A cysteine sits beside a proline in one loop of this target, a cyclic nucleotide-binding domain-containing protein from Eubacteriales. Several arginines lie in the same stretch of chain.

Target sequence: MENKQDRLEQYWKQLEDFGLERSDYPDARLRQYRRGEFLCRQGCPMEELLFVVEGRVKVCAVTPADKTLLFCYNGPGTLVGEVELMTGEAVTTSLQADGTVRCVALPMKKYAASLRGNIRFMNRVAHMLAQIVARNAVNDTFNILAPLEARLRAYIAHSQRQGVFAGRLTETAEYLGVSYRHLLRTMNDLCARGILEKTRGSYRILQPLELDREQETGEWSVPRTKE

The binder is a helical minibinder of 89 residues.

Starting design: GLFEKALKNALKMIDEAKDSDPKLKEDLRKAIKATKNASSLDDFKKIEKSLKKIKKAVEDDPDLRMAFQAVYYYFYRIKREFKIALALQ

A model of the two together, with the target as the first chain:
């Protein structure tokens, strides 16, 4: 059985891709979150930069109309707190553990200057932020213009695994900005048309959900690690 | 009241930490009460200082960590609304 320090050293290999040397961060800690715990919460300050190294997180935000929007699921390679590191402002989204999640945590006050001066780290963060900006611009246009069914089809296609959609309908309704009842009616309509088939706790996809792929939806699977 | 959903959730999470230190649960409840009654920036500063101490104390109890997150979220939403109202005067 491993101790926390041995596990931290093994997980640190993932942080080397960010240009971070273990010896430069002696106060780094391994943190564990259980299902439903927040890694960060919208509008709240963060004291640590978190690197997700195991597990999956749900990325969401609350709109001014007090509706929860689910943006995506992310896995290892997800960085949390980079906006506060760069701007000093509170986080703009919430990340909630979707099962057991493990992170390497770096205290921001202690390490902010060295992180901001590390060109490899900063290039990696800039690349990640550019990808988020590009995806958000496409998603905002699609969400504004497309009817609910088209947005639901895209969401299911992106979230399914091996032809099965097992996403929670309450989370799906939050992502799409509609009531649970409206979503359920749309899901039932897709089933009645033979596009989906309701199974125990999930839906099987019987027909293609999208005509052509015009945009890259963000990768939702766990990023591969070299070790 | 204001942010009633967040308040109810915070109280629920404290109650659901059944095997946790009752003193820390009481400290969380006191923070909620102080937040509801806060009327100055100094009040919010005192509450936040208390919450920082509680955060350290609950670090090793997952149920209390989740309760703390709910209490802190309620606190922050109330504090933000107070600061906005103050700026509009």
């Amino acid at each position: 059985m491993e101790n926390k320090q041995d596990r931290l050293e093994q997980y640190w290999k993932q942080l080397e891709d960010f240009g971070l040397e273990r010896s430069d961060y002696p106060d780094a800690r391994l943190r564990q979150y259980r299902r439903g715990e927040f890694l960060c919460r919208q509008g709240c300050p963060m004291e640590e930069l978190l690197f997700v190294v195991e597990g999956r997180v749900k990325v969401c935000a609350v709109t001014p109309a007090d509706k929860t929007l689910l943006f995506c699921y992310n896995g290892p390679g997800t960085l949390v707190g980079e906006v506060e590191l760069m701007t000093g402002e509170a986080v703009t989204t919430s990340l909630q553990a979707d099962g057991t999640v493990r992170c390497v945590a770096l205290p921001m006050k202690k390490y902010a200057a060295s992180l901001r001066g590390n060109i490899r780290f900063m290039n990696r963060v800039a690349h990640m932020l550019a990808q988020i900006v590009a995806r958000n611009a496409v998603n905002d246009t699609f969400n504004i213009l497309a009817p609910l069914e088209a947005r639901l089809r895209a969401y299911i296609a992106h979230s399914q695994r091996q032809g099965v959609f097992a996403g929670r309908l309450t989370e799906t309704a939050e992502y799409l900005g509609v009531s649970y009842r409206h979503l359920l009616r749309t899901m039932n309509d897709l089933c009645a048309r033979g596009i989906l088939e309701k199974t125990r706790g999930s839906y099987r996809i019987l027909q293609p959900l999208e005509l052509d792929r015009e945009q890259e939806t963000g990768e939702w699977s766990v990023p591969r690690t070299k070790e | 009241g204001l942010f009633e959903k967040a308040l109810k959730n915070a109280l629920k999470m404290i109650d659901e930490a059944k095997d946790s230190d009752p003193k820390l649960k009481e400290d969380l409840r006191k923070a909620i009460k102080a937040t509801k009654n806060a009327s100055s920036l100094d009040d919010f500063k005192k509450i936040e200082k208390s919450l920082k101490k509680i955060k350290k104390a609950v670090e090793d109890d997952p149920d209390l960590r989740m309760a703390f997150q709910a209490v802190y979220y309620y606190f922050y939403r109330i504090k933000r609304e107070f600061k906005i109202a103050l700026a509009l005067q």

All structures and binding effects here are predictions from scoring modelled interfaces, not measurements. Each design is compared with the baseline, the best design up to that point.

## Design 1

Q: The starting design has no reliable docked position, so its Tyr72, in helix 4, has no known partner. What does glutamate in place of Tyr72 do?

A: Predicted affinity increases greatly, and this design becomes the baseline. The binder now docks, with Glu72 against the target's Cys44. Glutamate may fit better than a bulky ring, and its charge may suit this arginine-rich surface.

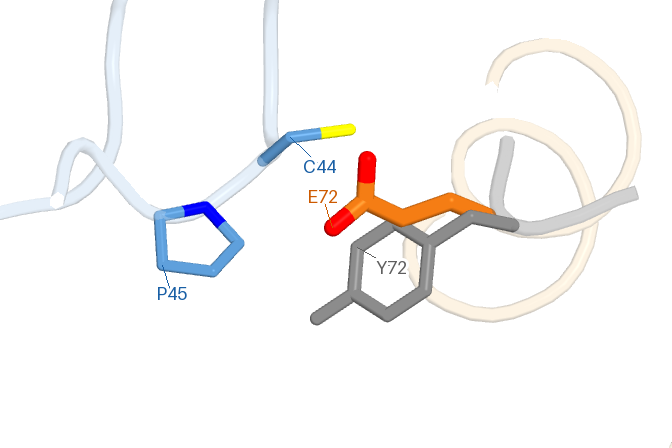
Glutamate in place of Tyr72 near the target's Cys44 and Pro45, with the old side chain gray, the new one orange and target residues blue. The close-ups each come from a single predicted structure, whose polar contacts are dashed; a bond that most other predictions lack is treated as absent in the text.

## Design 2

Q: In helix 4, the binder's Asp63 forms a salt bridge with the target's Arg34, while Met66 lies against Arg34, Gly36 and Glu37. What about proline in place of Asp63 and phenylalanine in place of Met66?

A: The pair is inferior by the score. Pro63 makes no lasting contact, and Phe66 keeps only Gly36 and Glu37. The binder's Arg65 also comes near Arg34, so repulsion may compound the lost contacts.

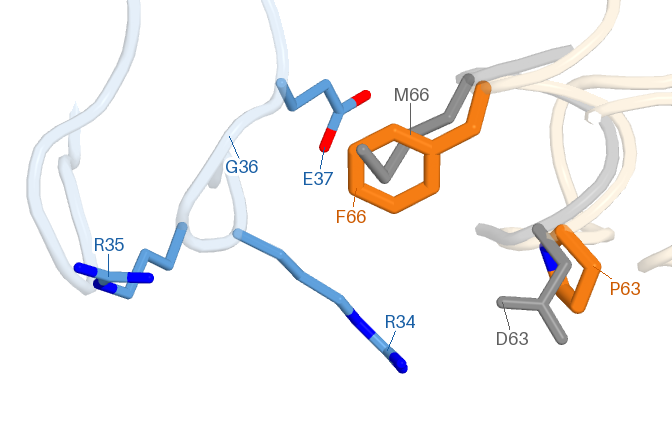
Proline in place of Asp63 and phenylalanine in place of Met66, with target residues Arg34 to Glu37.

## Design 3

Q: The binder's Glu72 touches the target's Cys44, and its neighbor Tyr73 rests on Arg41 and Cys44. How does it fare with lysine in place of Glu72 and leucine in place of Tyr73?

A: Predicted affinity decreases sharply, and no dependable binding position remains. The charge reversal, the missing ring or both could be responsible.

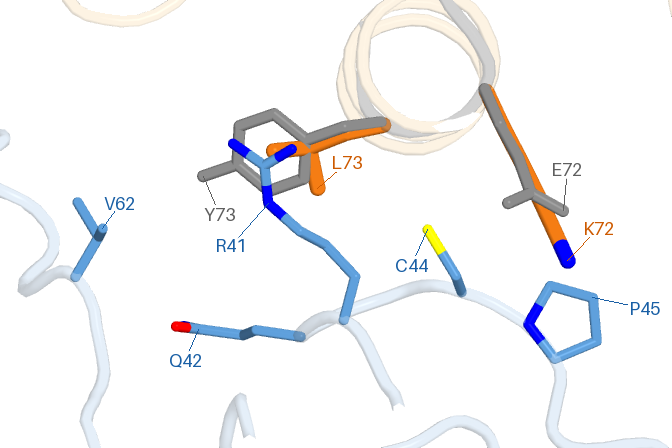
Lysine in place of Glu72 and leucine in place of Tyr73, laid onto the baseline's pose near the target's Arg41, Cys44 and Pro45.

## Design 4

Q: Asp63 pairs with the target's Arg34, and farther along helix 4, Tyr76 covers the target's Cys44 and Pro45. What follows from glutamine in place of Asp63 and isoleucine in place of Tyr76?

A: This design is far inferior by the score and cannot be placed with confidence. Glutamine lacks the charge for a salt bridge, and isoleucine lacks the flat face that aromatic rings offer to proline. Either could matter.

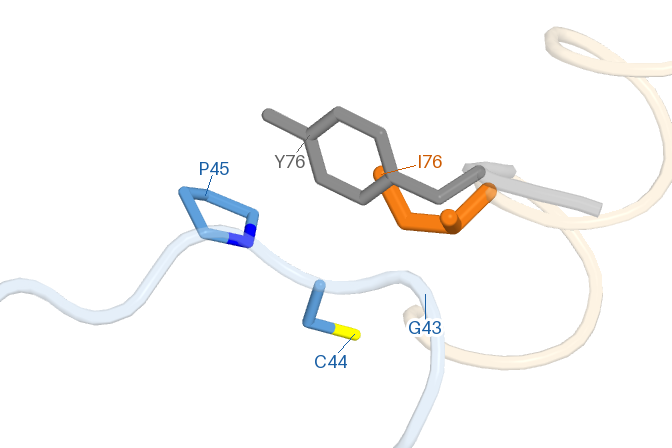
Isoleucine in place of Tyr76, with the target's Gly43, Cys44 and Pro45.

## Design 5

Q: The binder's Tyr73 lies against the target's Arg41 and Cys44. What happens with glutamate in place of Tyr73?

A: There is a large decrease in predicted affinity. Glu73 still touches Arg41 and even forms a salt bridge with it, but no longer reaches Cys44. A charge pair apparently cannot replace the broad surface of the ring.

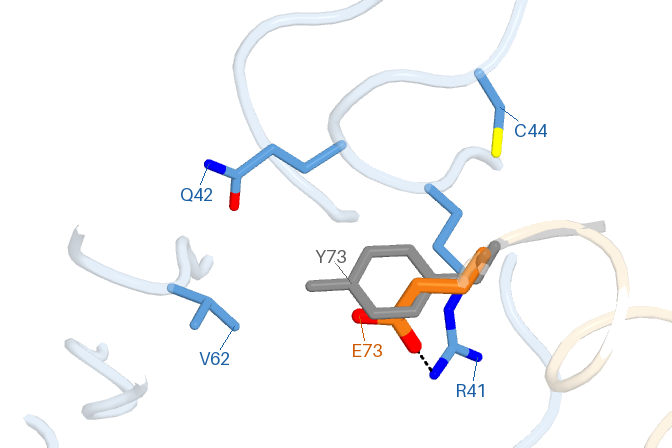
Glutamate in place of Tyr73, with the target's Arg41, Cys44 and Val62.

## Design 6

Q: Arg77, in the binder's helix 4, only grazes the target's Asp66. Does glutamate in place of Arg77 matter?

A: Predicted affinity is essentially unchanged, and the baseline stays. Glu77 has no persistent partner. The original contact was probably too marginal to miss.

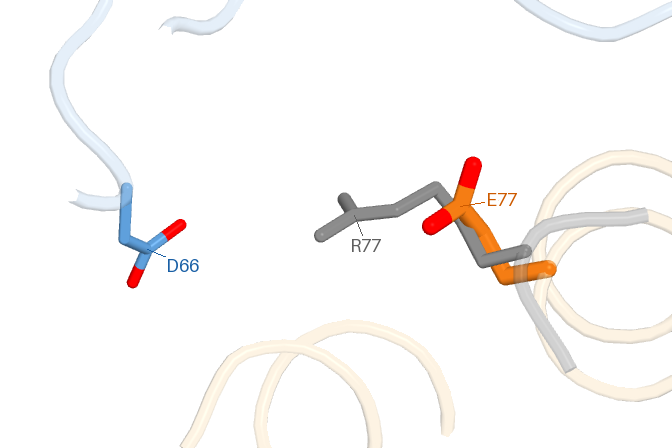
Glutamate in place of Arg77, with the target's Asp66.

## Design 7

Q: Gln69, in helix 4, lies on the target's Phe38 and hydrogen-bonds to its backbone, while Glu72 meets Cys44. What is the effect of aspartate in place of Gln69 and glutamine in place of Glu72?

A: By the score, the result is inferior. Gln72 keeps Cys44, but Asp69 merely brushes Phe38 and Arg41, and the binder's Met66 slips off Arg34. Aspartate is shorter and cannot normally donate a hydrogen bond, which may explain the loss, though the missing charge at 72 could contribute.

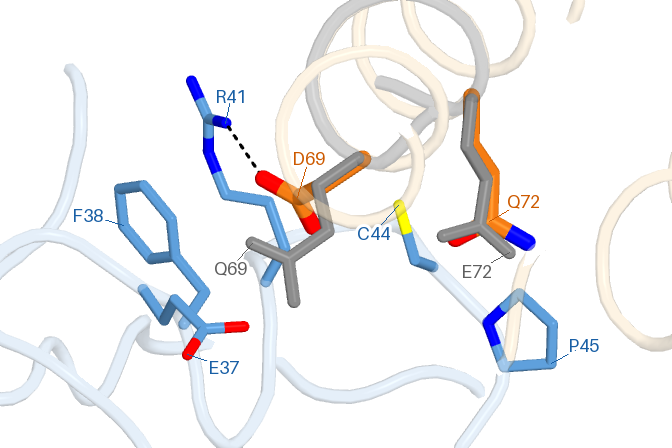
Aspartate in place of Gln69 and glutamine in place of Glu72, with the target's Phe38, Arg41 and Cys44.

## Design 8

Q: The baseline still has Tyr73 on the target's Arg41 and Cys44. How does lysine in place of Tyr73 compare?

A: Predicted affinity decreases steeply, and the docking becomes uncertain. Lysine could be repelled by Arg41, but since glutamate also fares poorly here, losing the ring is the likelier common cause.

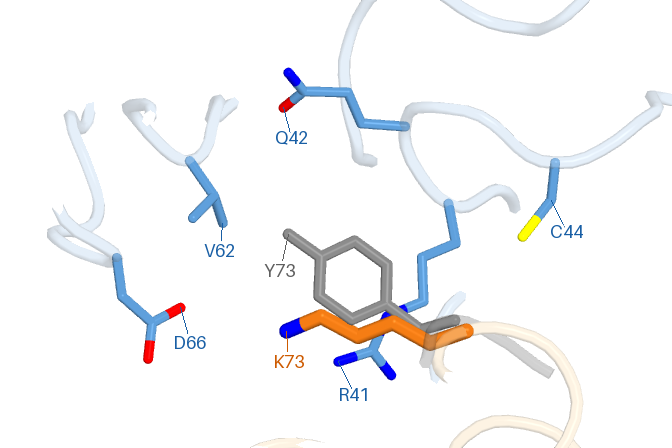
Lysine in place of Tyr73, with the target's Arg41, Cys44 and Val62.

## Design 9

Q: Ala6 and Glu16, in the binder's helix 1, make no regular contact with the target. What comes of serine in place of Ala6 and lysine in place of Glu16?

A: The design is superior by the score, and both mutations join the baseline. Neither new residue engages the target, so their contacts do not explain the gain.

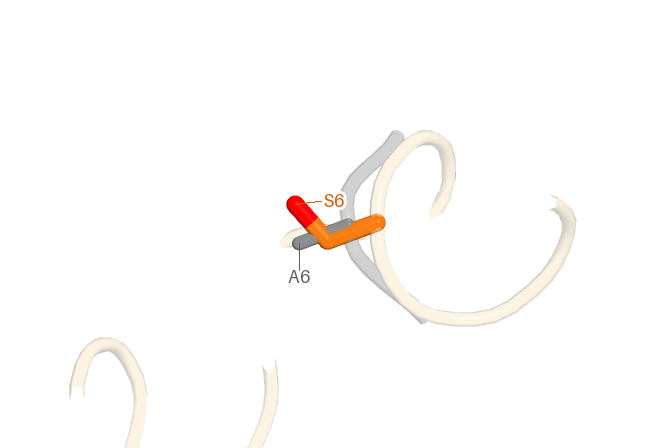
Serine in place of Ala6, with no target residue close enough to be drawn.

## Design 10

Q: Glu59, in the binder's helix 3, forms salt bridges with Arg29 and Arg31 on a target strand. What does glycine in place of Glu59 do?

A: Predicted affinity decreases greatly, and the binder has no reliable placement. Glycine offers the arginines no side chain and tends to loosen helices, so both the anchor and its support may suffer.

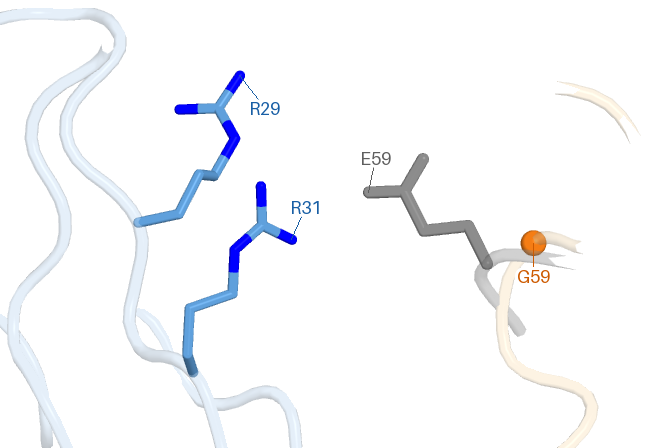
Glycine in place of Glu59, with the target's Arg29 and Arg31.

## Design 11

Q: In the current baseline, Tyr73 rests on the target's Arg41, and Arg77 forms a salt bridge with the target's Asp66. What about tryptophan in place of Tyr73 and leucine in place of Arg77?

A: The combination is far inferior by the score. Trp73 stays on Arg41, Leu77 finds no stable partner, and the binder's Leu2 now touches Asp66. The larger ring may fit poorly, or the salt bridge may count for more than the earlier grazing contact; this design cannot separate the two.

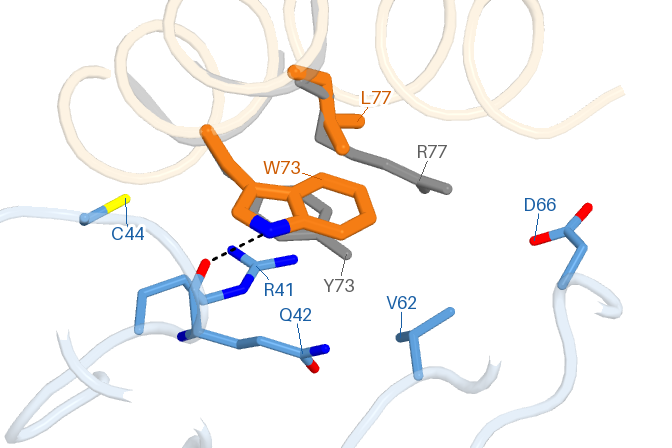
Tryptophan in place of Tyr73 and leucine in place of Arg77, with the target's Arg41, Cys44 and Asp66.

## Design 12

Q: The binder's Met66 stretches across the target's Arg34, Gly36 and Glu37. How does tryptophan in place of Met66 fare?

A: Predicted affinity decreases. Trp66 keeps Gly36 and Glu37 and hydrogen-bonds to the Gly36 backbone, while the binder's Arg65 bonds to the backbone of the target's Gln32. Yet the contact from position 66 to Arg34 is gone, as with phenylalanine. Flexible methionine seems to follow this loop better than a rigid ring.

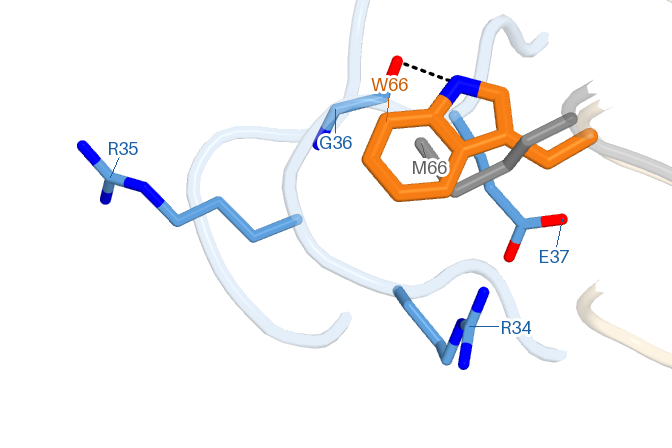
Tryptophan in place of Met66, with target residues Arg34 to Glu37.

## Design 13

Q: The binder's Glu72 sits against the target's Cys44. What results from arginine in place of Glu72?

A: The score rates it far inferior. Arg72 trades Cys44 for a hydrogen bond to the backbone of the target's Pro45. Elsewhere, the binder's Lys5 pairs with the target's Asp66, its Lys52 approaches the like-charged target Lys109, and its Met66 leaves Arg34. These scattered changes suggest that the long, positive side chain shifts the whole binder.

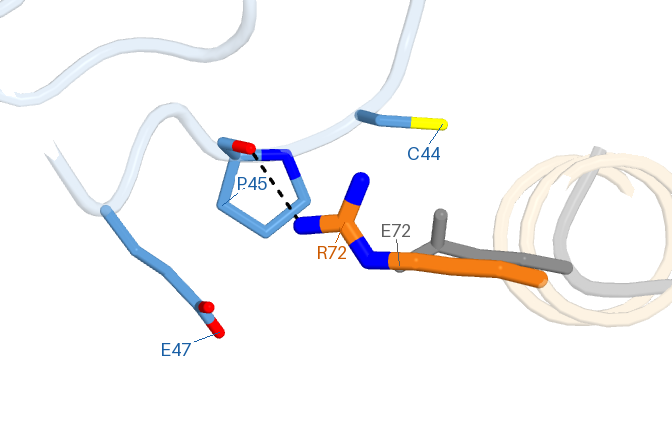
Arginine in place of Glu72, with the target's Cys44, Pro45 and Glu47.

## Design 14

Q: Ala70, in helix 4, makes only faint contact with the target's Arg41. What happens with aspartate in place of Ala70?

A: Predicted affinity increases, and Asp70 is carried into the baseline. It forms a salt bridge with Arg41, while the binder's Leu2 settles on the target's Val62 and Asp66, with a backbone hydrogen bond to the latter. Unlike glutamate at 73, this acid reaches Arg41 without sacrificing the tyrosine, which probably explains the difference.

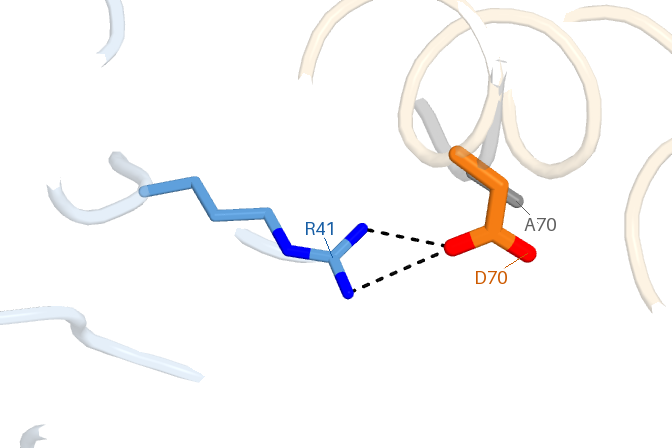
Aspartate in place of Ala70, with the target's Arg41.

## Design 15

Q: With Asp70 present, Glu72 still touches the target's Cys44. What does lysine in place of Glu72 do on its own?

A: It is inferior by the score. Lys72 keeps Cys44, but the binder's Leu2 loses Val62 and its hydrogen bond to Asp66, and Glu59 loses the target's Arg29. As with arginine, positive charge here seems to disturb distant contacts.

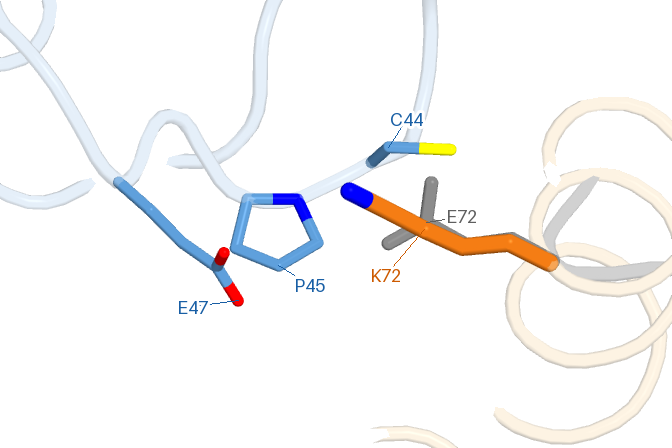
Lysine in place of Glu72, with the target's Cys44, Pro45 and Glu47.

## Design 16

Q: The binder's Asp63 holds its salt bridge with the target's Arg34. How does asparagine in place of Asp63 compare?

A: The two are about level by the score, so the baseline is retained. Asn63 hydrogen-bonds to Arg34, suggesting that a short polar side chain suffices even without a charge.

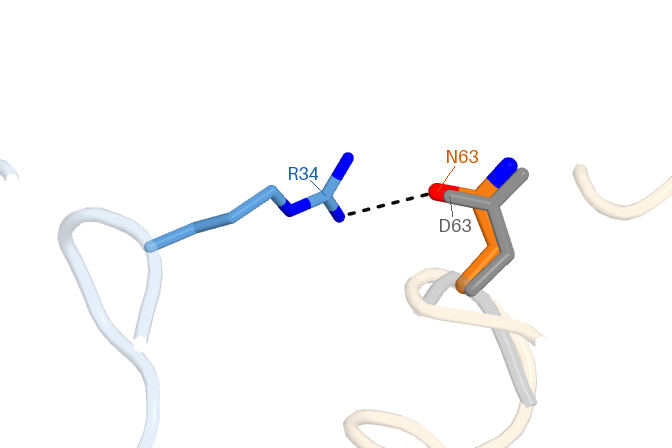
Asparagine in place of Asp63, with the target's Arg34.

## What the predictions favor

The best overall is design 14, which carries Ser6, Lys16, Asp70 and Glu72. It is far superior to the start by the score, and its interface is predicted with confidence.

Final design: GLFEKSLKNALKMIDKAKDSDPKLKEDLRKAIKATKNASSLDDFKKIEKSLKKIKKAVEDDPDLRMAFQDVEYYFYRIKREFKIALALQ

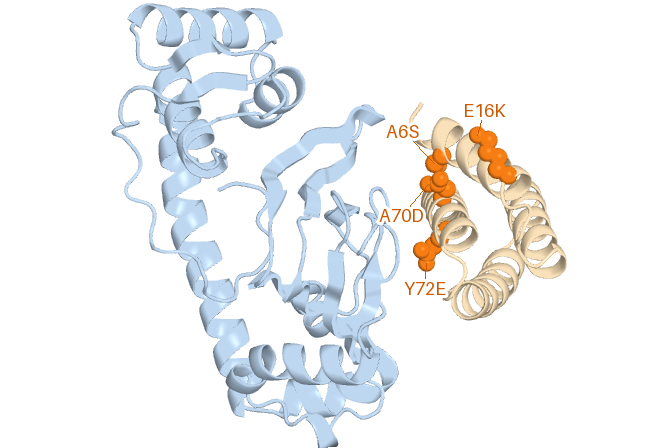
The final complex, with the target pale blue, the binder pale orange and side chains that differ from the start as orange spheres.

Helix 4 carries most of the interface. The predictions favor glutamate at binder position 72 against the target's Cys44, tyrosine at 73 on Arg41, and flexible methionine at 66 across Arg34, Gly36 and Glu37. Gln69 on Phe38 and Tyr76 on Cys44 and Pro45 look worth keeping, though each is changed only alongside another mutation.

The target's arginines call for acidic or polar partners: glutamate at 59 for Arg29 and Arg31, aspartate at 70 for Arg41, and aspartate or asparagine at 63 for Arg34. In the final model, the binder's Lys55, Arg65 and Arg77 also pair with the target's Glu47, Glu37 and Asp66 respectively, while its Leu2 rests on Val62 and Asp66, and its Pro62 on Arg34.

The predictions argue against tyrosine or positive charge at 72, charged replacements for Tyr73, bulky rings at 66 and glycine at 59. A new salt bridge or hydrogen bond seems a poor trade when it costs existing packing.